Reading the interface of a minibinder against NudC

The starting design is a 67-residue minibinder that lays its first helix across the Nudix hydrolase domain of the NAD-capped RNA hydrolase NudC from Pseudomonas putida, with its third helix adding a smaller patch. All structures and outcomes here are computed, not measured, and real binding may differ.

Target sequence: PRISPSMIVLVTRGDEILLARSPRFVTGVYSTLAGFAEPGESAEDCLVREVREEVAVEVKNIQYVGSQCWPFPHSMMLGFHAEYAGGEIVMQPDEIEDAKWFSVHDLPPLPAGRSIARYLIDLY

Starting binder: RSPKDYYILWFNALNMREEIVEKYKKEGLSDEEIIELLTKKLVKYFLKEGFSEEEAREHAEYVVYPQ

Predicted starting complex, target first:
Amino acid sequence: PRISPSMIVLVTRGDEILLARSPRFVTGVYSTLAGFAEPGESAEDCLVREVREEVAVEVKNIQYVGSQCWPFPHSMMLGFHAEYAGGEIVMQPDEIEDAKWFSVHDLPPLPAGRSIARYLIDLY
Amino acid sequence: RSPKDYYILWFNALNMREEIVEKYKKEGLSDEEIIELLTKKLVKYFLKEGFSEEEAREHAEYVVYPQ
Repeated sequence: PRISPSMIVLVTRGDEILLARSPRFVTGVYSTLAGFAEPGESAEDCLVREVREEVAVEVKNIQYVGSQCWPFPHSMMLGFHAEYAGGEIVMQPDEIEDAKWFSVHDLPPLPAGRSIARYLIDLY
Repeated sequence: RSPKDYYILWFNALNMREEIVEKYKKEGLSDEEIIELLTKKLVKYFLKEGFSEEEAREHAEYVVYPQ
């Protein structure tokens, strides 16, 4: 079987982080962005493309942080921090219900503590 | 199902797990009672998302008993 990599990214800008929520989330939490590789992409290529597509933001200084697996069917989630490098948030409405810069001192409801998204946020 | 679909399913399941466990612990339920109720709710969730009964049980068990 094939391993399906997902690129999970926390976009940072100083004391602010970019969090979003999908219309498909069943809870009221905000989370990091997620991207899924297309043929021929590195993880970094995928991250840059997905952040641009979902929220129209440019990033730089992509740093791998860690990974987590979902055993069914064969997902591996790779976690990253990435620095804001330009652009204004413009949401892709099919993907993003809301997206905002949040101060690290005034965060919205966050994901479950065992999720890679929470880990990326807590580590920053 | 796409990789994104599975990410969303997993994300939701973990958040549901945390909320449900916290709620039932506050109500004084035992770990065994919590596991049973959580499993039922997760199976229902995965069935609603289109998994077979067998698949829904397997997915729920992975959420309840992480590797």

Each design makes its swaps in the template, meaning the best binder so far, which at first is the starting one.

In the binder, Trp10 rests on target Trp70, Glu18 meets target Ala112 and Gly113, and Glu19 touches target Thr27. Does W10Y+E18D+E19Y hurt binding? Yes, it is predicted to. The design cannot be placed reliably on the target, so no particular contact can be blamed.

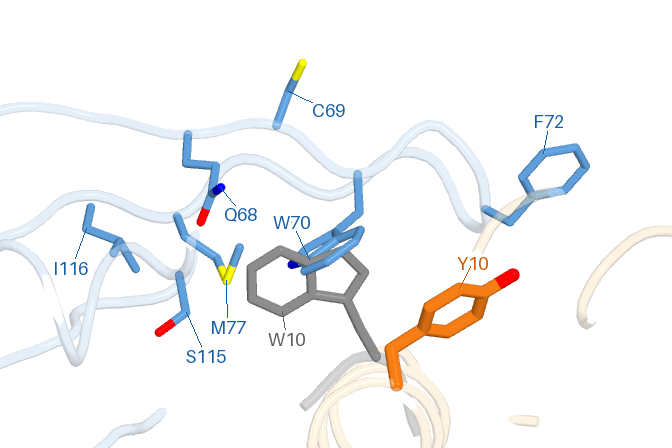
W10Y beside target Trp70, Phe72 and Met77, with the old side chain gray, the new one orange and target residues blue. Dashes in these pictures mark polar contacts in a single prediction; the discussion ignores those that don't recur across predictions.

Could W10V+E18W, replacing those same partners of target Trp70, Ala112 and Gly113, cost the binder some grip? Yes, the modelled grip loosens. The pose is uncertain, though valine may be too small to cover what tryptophan covers.

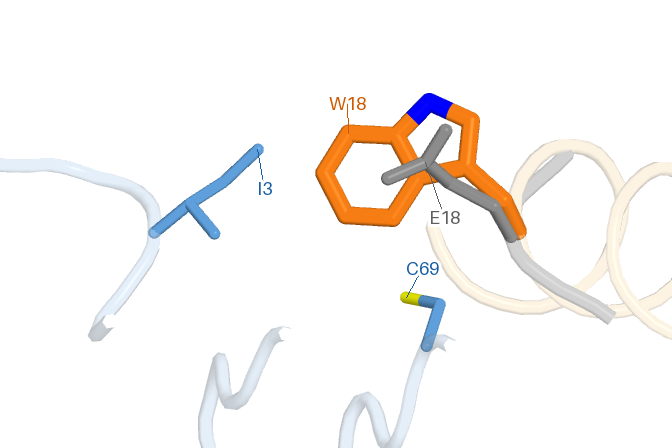
E18W with target Ile3 and Cys69, the template overlaid on this design's pose.

Binder Pro3 lies against target Phe36, while binder Asn15 touches target Thr27 and hydrogen-bonds to the target backbone at Ala112. Might P3R+W10F+N15Q make a weaker binder? Not weaker, just about equivalent in the prediction, so the template stays. Arg3 adds a hydrogen bond to the backbone of target Ala37 and a salt bridge to target Glu38. Phe10 spans target Gln68, Trp70 and Met77, and Gln15 extends to target Val29 and Pro111. Binder Met16 and Glu19 lose their contacts, perhaps offsetting these gains.

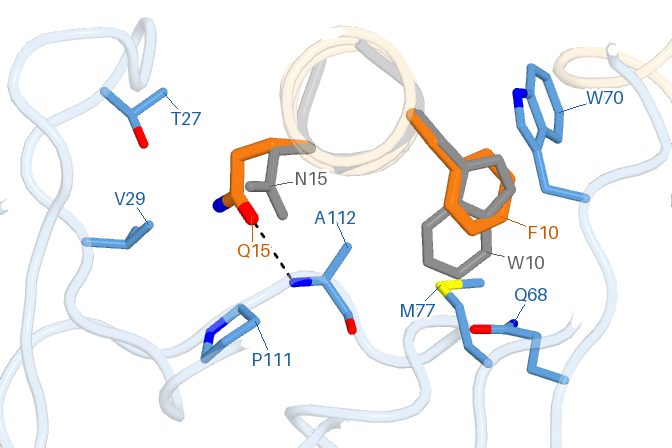
N15Q and W10F among target Thr27, Val29, Trp70, Met77 and Pro111.

In the binder's third helix, His59 leans on target Phe72. Does P3R+H59F hurt binding? No, predicted binding is essentially unchanged, and neither swap is kept. There is no dependable pose to explain why.

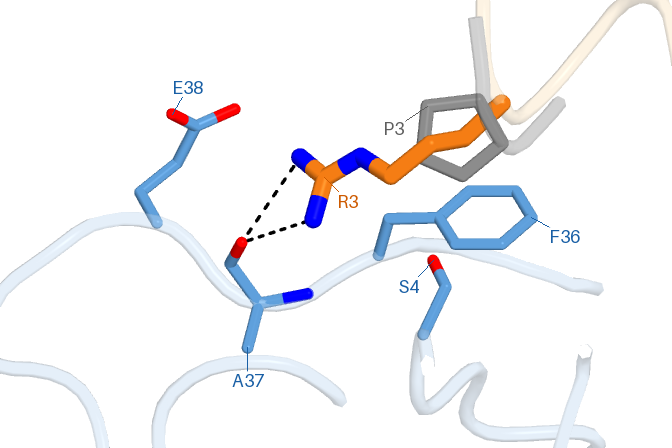
P3R near target Phe36, Ala37 and Glu38.

Binder Asn12 hydrogen-bonds to the target backbone at Arg24 and Val26 and nestles against target Phe25. Could N12I+H59Y loosen the binder's hold? Yes, the computed hold slackens. The placement is unclear and the swaps are not separated, but an isoleucine side chain cannot make hydrogen bonds, which may matter at this loop.

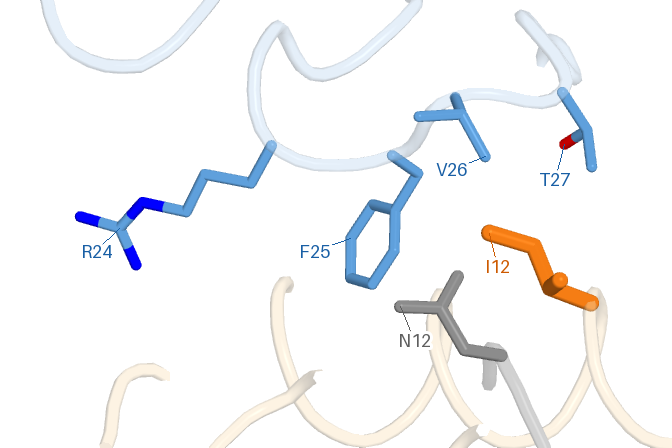
N12I beside the target loop from Arg24 to Thr27.

Binder Lys4 forms salt bridges with target Glu54 and Glu95, and binder Tyr6 lies on target Phe72 and Pro73. Would K4V+Y6L give a weaker binder? Yes, it is expected to be weaker. No trustworthy pose emerges, but removing a positive charge from an acidic patch is a plausible cause.

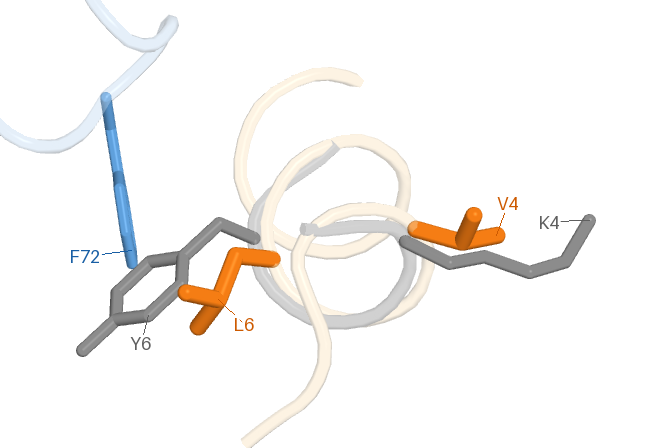
K4V and Y6L with target Phe72, the template overlaid on this design's pose.

Binder Arg17 sits near target Arg114, a like charge. Does P3Y+W10T+R17W, which also changes the partners of target Phe36 and Trp70, hurt binding? Probably, according to the prediction. The geometry is unresolved; losing the ring at binder position 10 might outweigh any relief from repulsion.

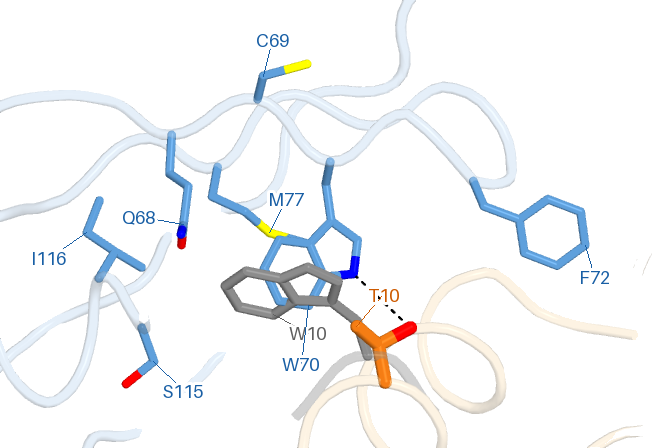
W10T near target Gln68, Trp70 and Met77.

Binder Tyr7 fits among target Ile8, Ala34, Phe36 and Met77. Could Y6V+Y7L+W10M cost some grip? The modelled grip probably loosens. Each swap takes a ring away from a hydrophobic surface, although without a settled pose that explanation is tentative.

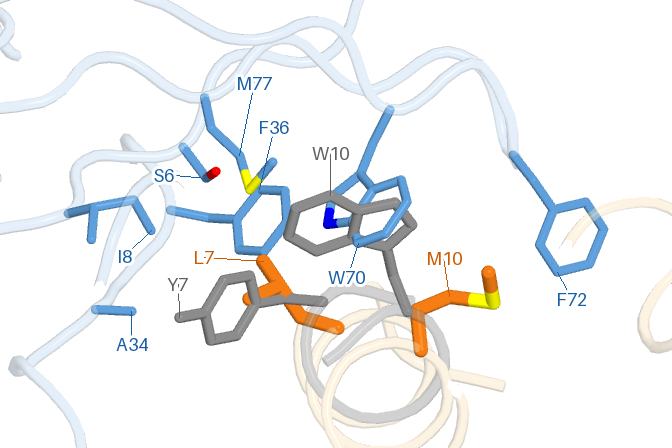
Y7L and W10M among target Ile8, Ala34, Phe36, Trp70 and Met77.

Binder Tyr62 covers target Pro71 and Phe72, while binder Pro3 still faces target Phe36. Might P3L+Y62I weaken the binder? It is predicted to be about equivalent, leaving the template as it is. The new contacts are too uncertain to interpret.

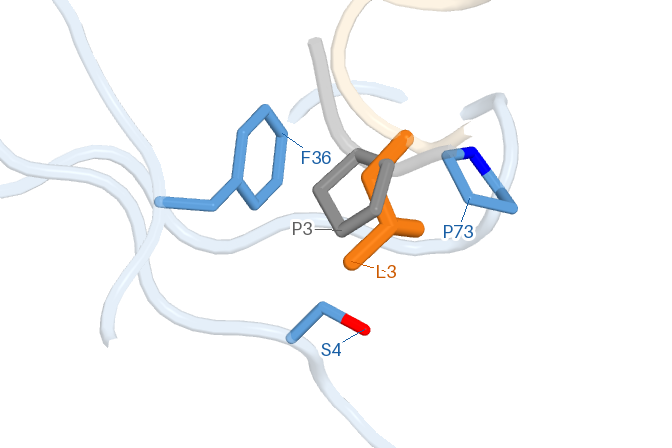
P3L near target Ser4, Phe36 and Pro73.

Binder Pro3 and Lys4 both touch target Phe36, the lysine also pairing with target Glu54 and Glu95, and binder Trp10 meets target Trp70. Does P3R+K4R+W10F hurt binding? No, it helps in the prediction, and this design becomes the template. Arg4 keeps those salt bridges, adds one to target Glu50 and hydrogen-bonds to the backbone of target Ala34. Arg3 bonds to the backbone of target Ala37, and Phe10 meets target Trp70 and Phe72. Arginine's broad charged end may suit the acidic cluster better than lysine's, though K4R is never tested alone.

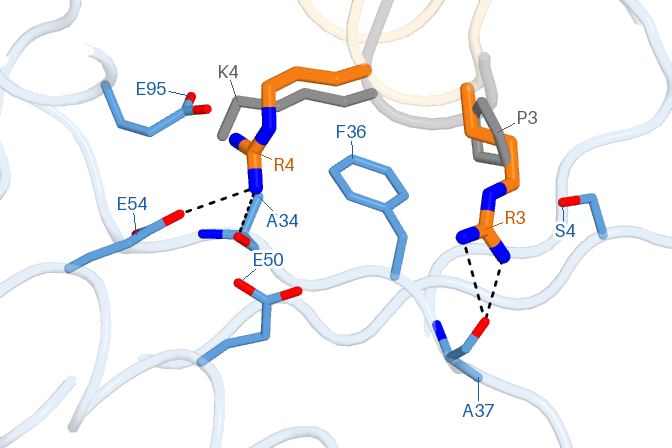
K4R and P3R with target Ala34, Phe36, Ala37, Glu50, Glu54 and Glu95.

In this template, Asn15 still meets target Thr27 and Ala112, and Arg17 has no consistent partner. Could N15Q+R17Y cost the binder some grip? No, the predicted grip tightens, and both swaps join the template. Gln15 preserves the bond to the backbone of target Ala112 while trading target Thr27 for Val29 and Pro111. Tyr17 settles against target Arg114, as does binder Leu14. A longer amide and a neutral ring beside that arginine probably fit this loop more closely.

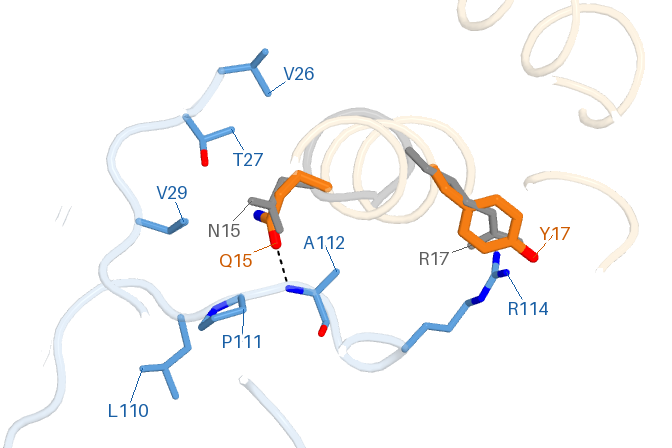
N15Q and R17Y beside target Val29, Pro111, Ala112 and Arg114.

Binder His59 rests on target Phe72. In the binder's tail, Pro66 only grazes target Arg114, and Gln67 makes no lasting contact. Would H59F+P66N+Q67R make a weaker binder? Not weaker; it is computed to be stronger, and becomes the template. Phe59 engages both target Trp70 and Phe72, and binder Tyr6 gains a backbone hydrogen bond with target Trp70. Asn66 remains marginal, while Arg67 lies against target Arg114 despite their like charges. Better aromatic packing may contribute, but H59F brings no clear gain in its earlier pairing with P3R, so the tail swaps or the changed template may matter too.

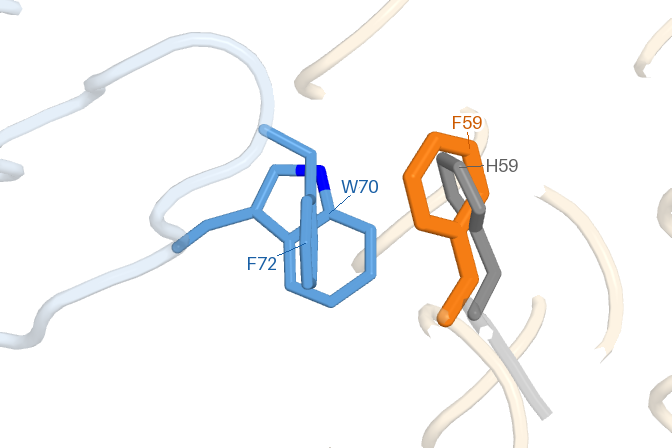
H59F beside target Trp70 and Phe72.

Binder Tyr6 now contacts target Trp70, Phe72 and Pro73, Tyr7 occupies its hydrophobic pocket, and Asn66 skims target Arg114. Does Y6I+Y7I+N66Q hurt binding? Yes, predicted binding falls sharply. Ile7 retains only target Phe36, losing Ile8, Ala34 and Met77, and Ile6 loses target Phe72. Binder Arg3 and Arg4 also give up their bonds to the target backbone, although Gln66 gains a backbone hydrogen bond with target Arg114. Isoleucine seems too short to replace these rings, in keeping with the earlier design that removes both tyrosines.

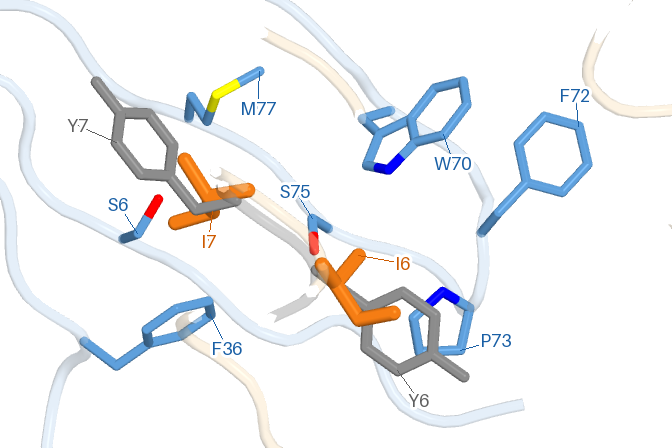
Y7I and Y6I among target Phe36, Trp70, Phe72, Pro73 and Met77.

Binder Asp5 forms a salt bridge with target Arg24. Binder Tyr62 lies along target Trp70, Pro71 and Phe72 and bonds to the target backbone at Cys69. Could D5E+Y62S loosen the grip? Yes, in the model it does. Glu5 hardly meets target Arg24, so keeping the charge does not preserve the bridge. Ser62 hydrogen-bonds to target Trp70 and still touches Phe72, but loses target Cys69 and Pro71, and binder Tyr6 loses its contacts too. Either swap could be responsible.

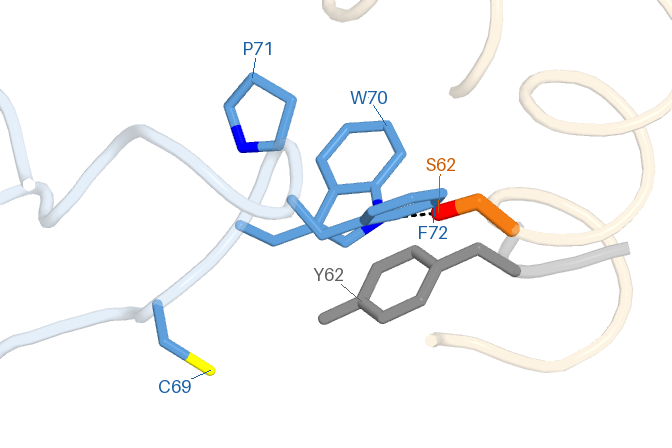
Y62S beside target Cys69, Trp70, Pro71 and Phe72.

The template's Arg4 pairs with target Glu54 and Glu95, its Phe59 covers target Trp70 and Phe72, and its Arg67 adjoins target Arg114. Might R4Y+F59I+R67D give a weaker binder? Yes, a weaker one is predicted. Tyr4 bonds to target Ser22 but forfeits the salt bridges and the bond to target Ala34. Ile59 keeps the same partners, and Asp67 touches target Arg114 without a salt bridge. The lost charge at binder position 4 is the likeliest cause.

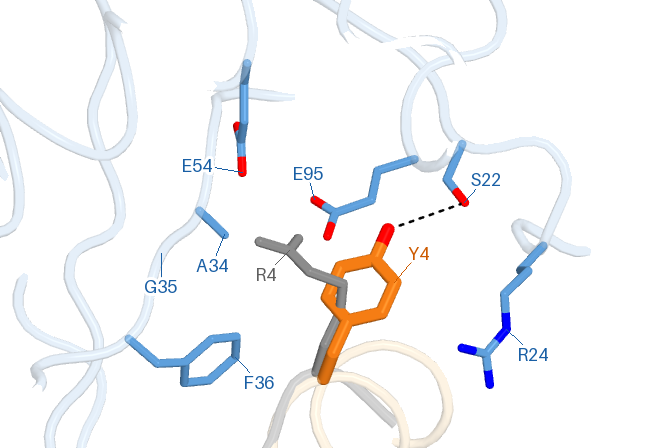
R4Y among target Ser22, Ala34, Phe36, Glu54 and Glu95.

Binder Arg3 meets target Phe36, Ala37 and Glu38; binder Phe11 sits among target Phe25, Val29, Ser31 and Pro111; and binder Glu18 contacts target Ala112 and Gly113. Does R3E+F11M+E18D hurt binding? No, computed binding is essentially unchanged, and the template stays. Glu3 keeps target Phe36 and bonds to target Ser4. Met11 holds target Phe25 and Pro111 and adds Ser115, while Asp18 reproduces the glutamate's contacts. These may make up for what is lost, including binder Tyr17's contact with target Arg114.

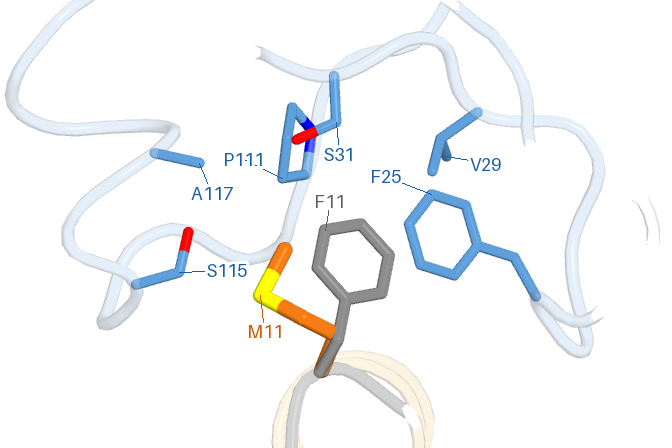
F11M among target Phe25, Val29, Ser31, Pro111 and Ser115.

The best design overall carries P3R+K4R+W10F+N15Q+R17Y+H59F+P66N+Q67R. It is predicted to bind far better than the start, with moderate confidence in its modelled interface.

Final binder: RSRRDYYILFFNALQMYEEIVEKYKKEGLSDEEIIELLTKKLVKYFLKEGFSEEEAREFAEYVVYNR

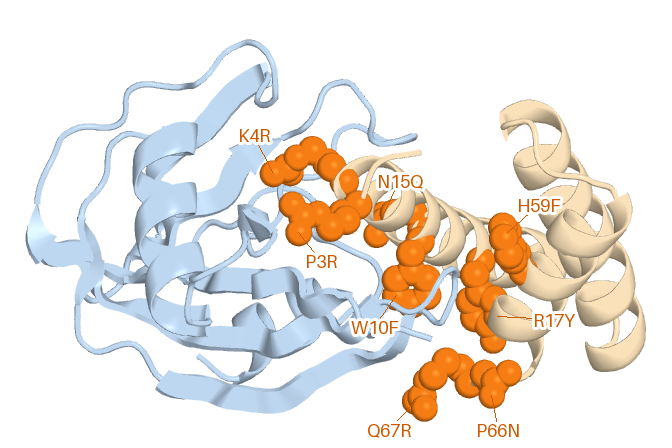
The whole final complex, with the target pale blue, the binder pale orange and side chains that differ from the start as orange spheres.

The predictions favor a first helix with a positive side chain at position 4, preferably arginine, facing target Glu54 and Glu95. They favor tyrosines at binder positions 6 and 7 and phenylalanine at 10 against the hydrophobic surface of target Phe36, Trp70, Phe72 and Met77, supported by Phe59 and Tyr62 from the binder's third helix. Binder Asp5 and Asn12 supply short polar groups for the loop around target Arg24, while binder Gln15 and Tyr17 suit the loop from target Pro111 to Arg114. Binder positions 3, 11 and 18 appear more tolerant, though 11 is only tried with a hydrophobic replacement. Since the swaps always come in groups, these preferences are inferences, but the predictions argue against neutralizing binder position 4, replacing the rings at 6, 7 and 10 with smaller nonaromatic side chains, removing the amide at 12, or cutting position 62 down to serine.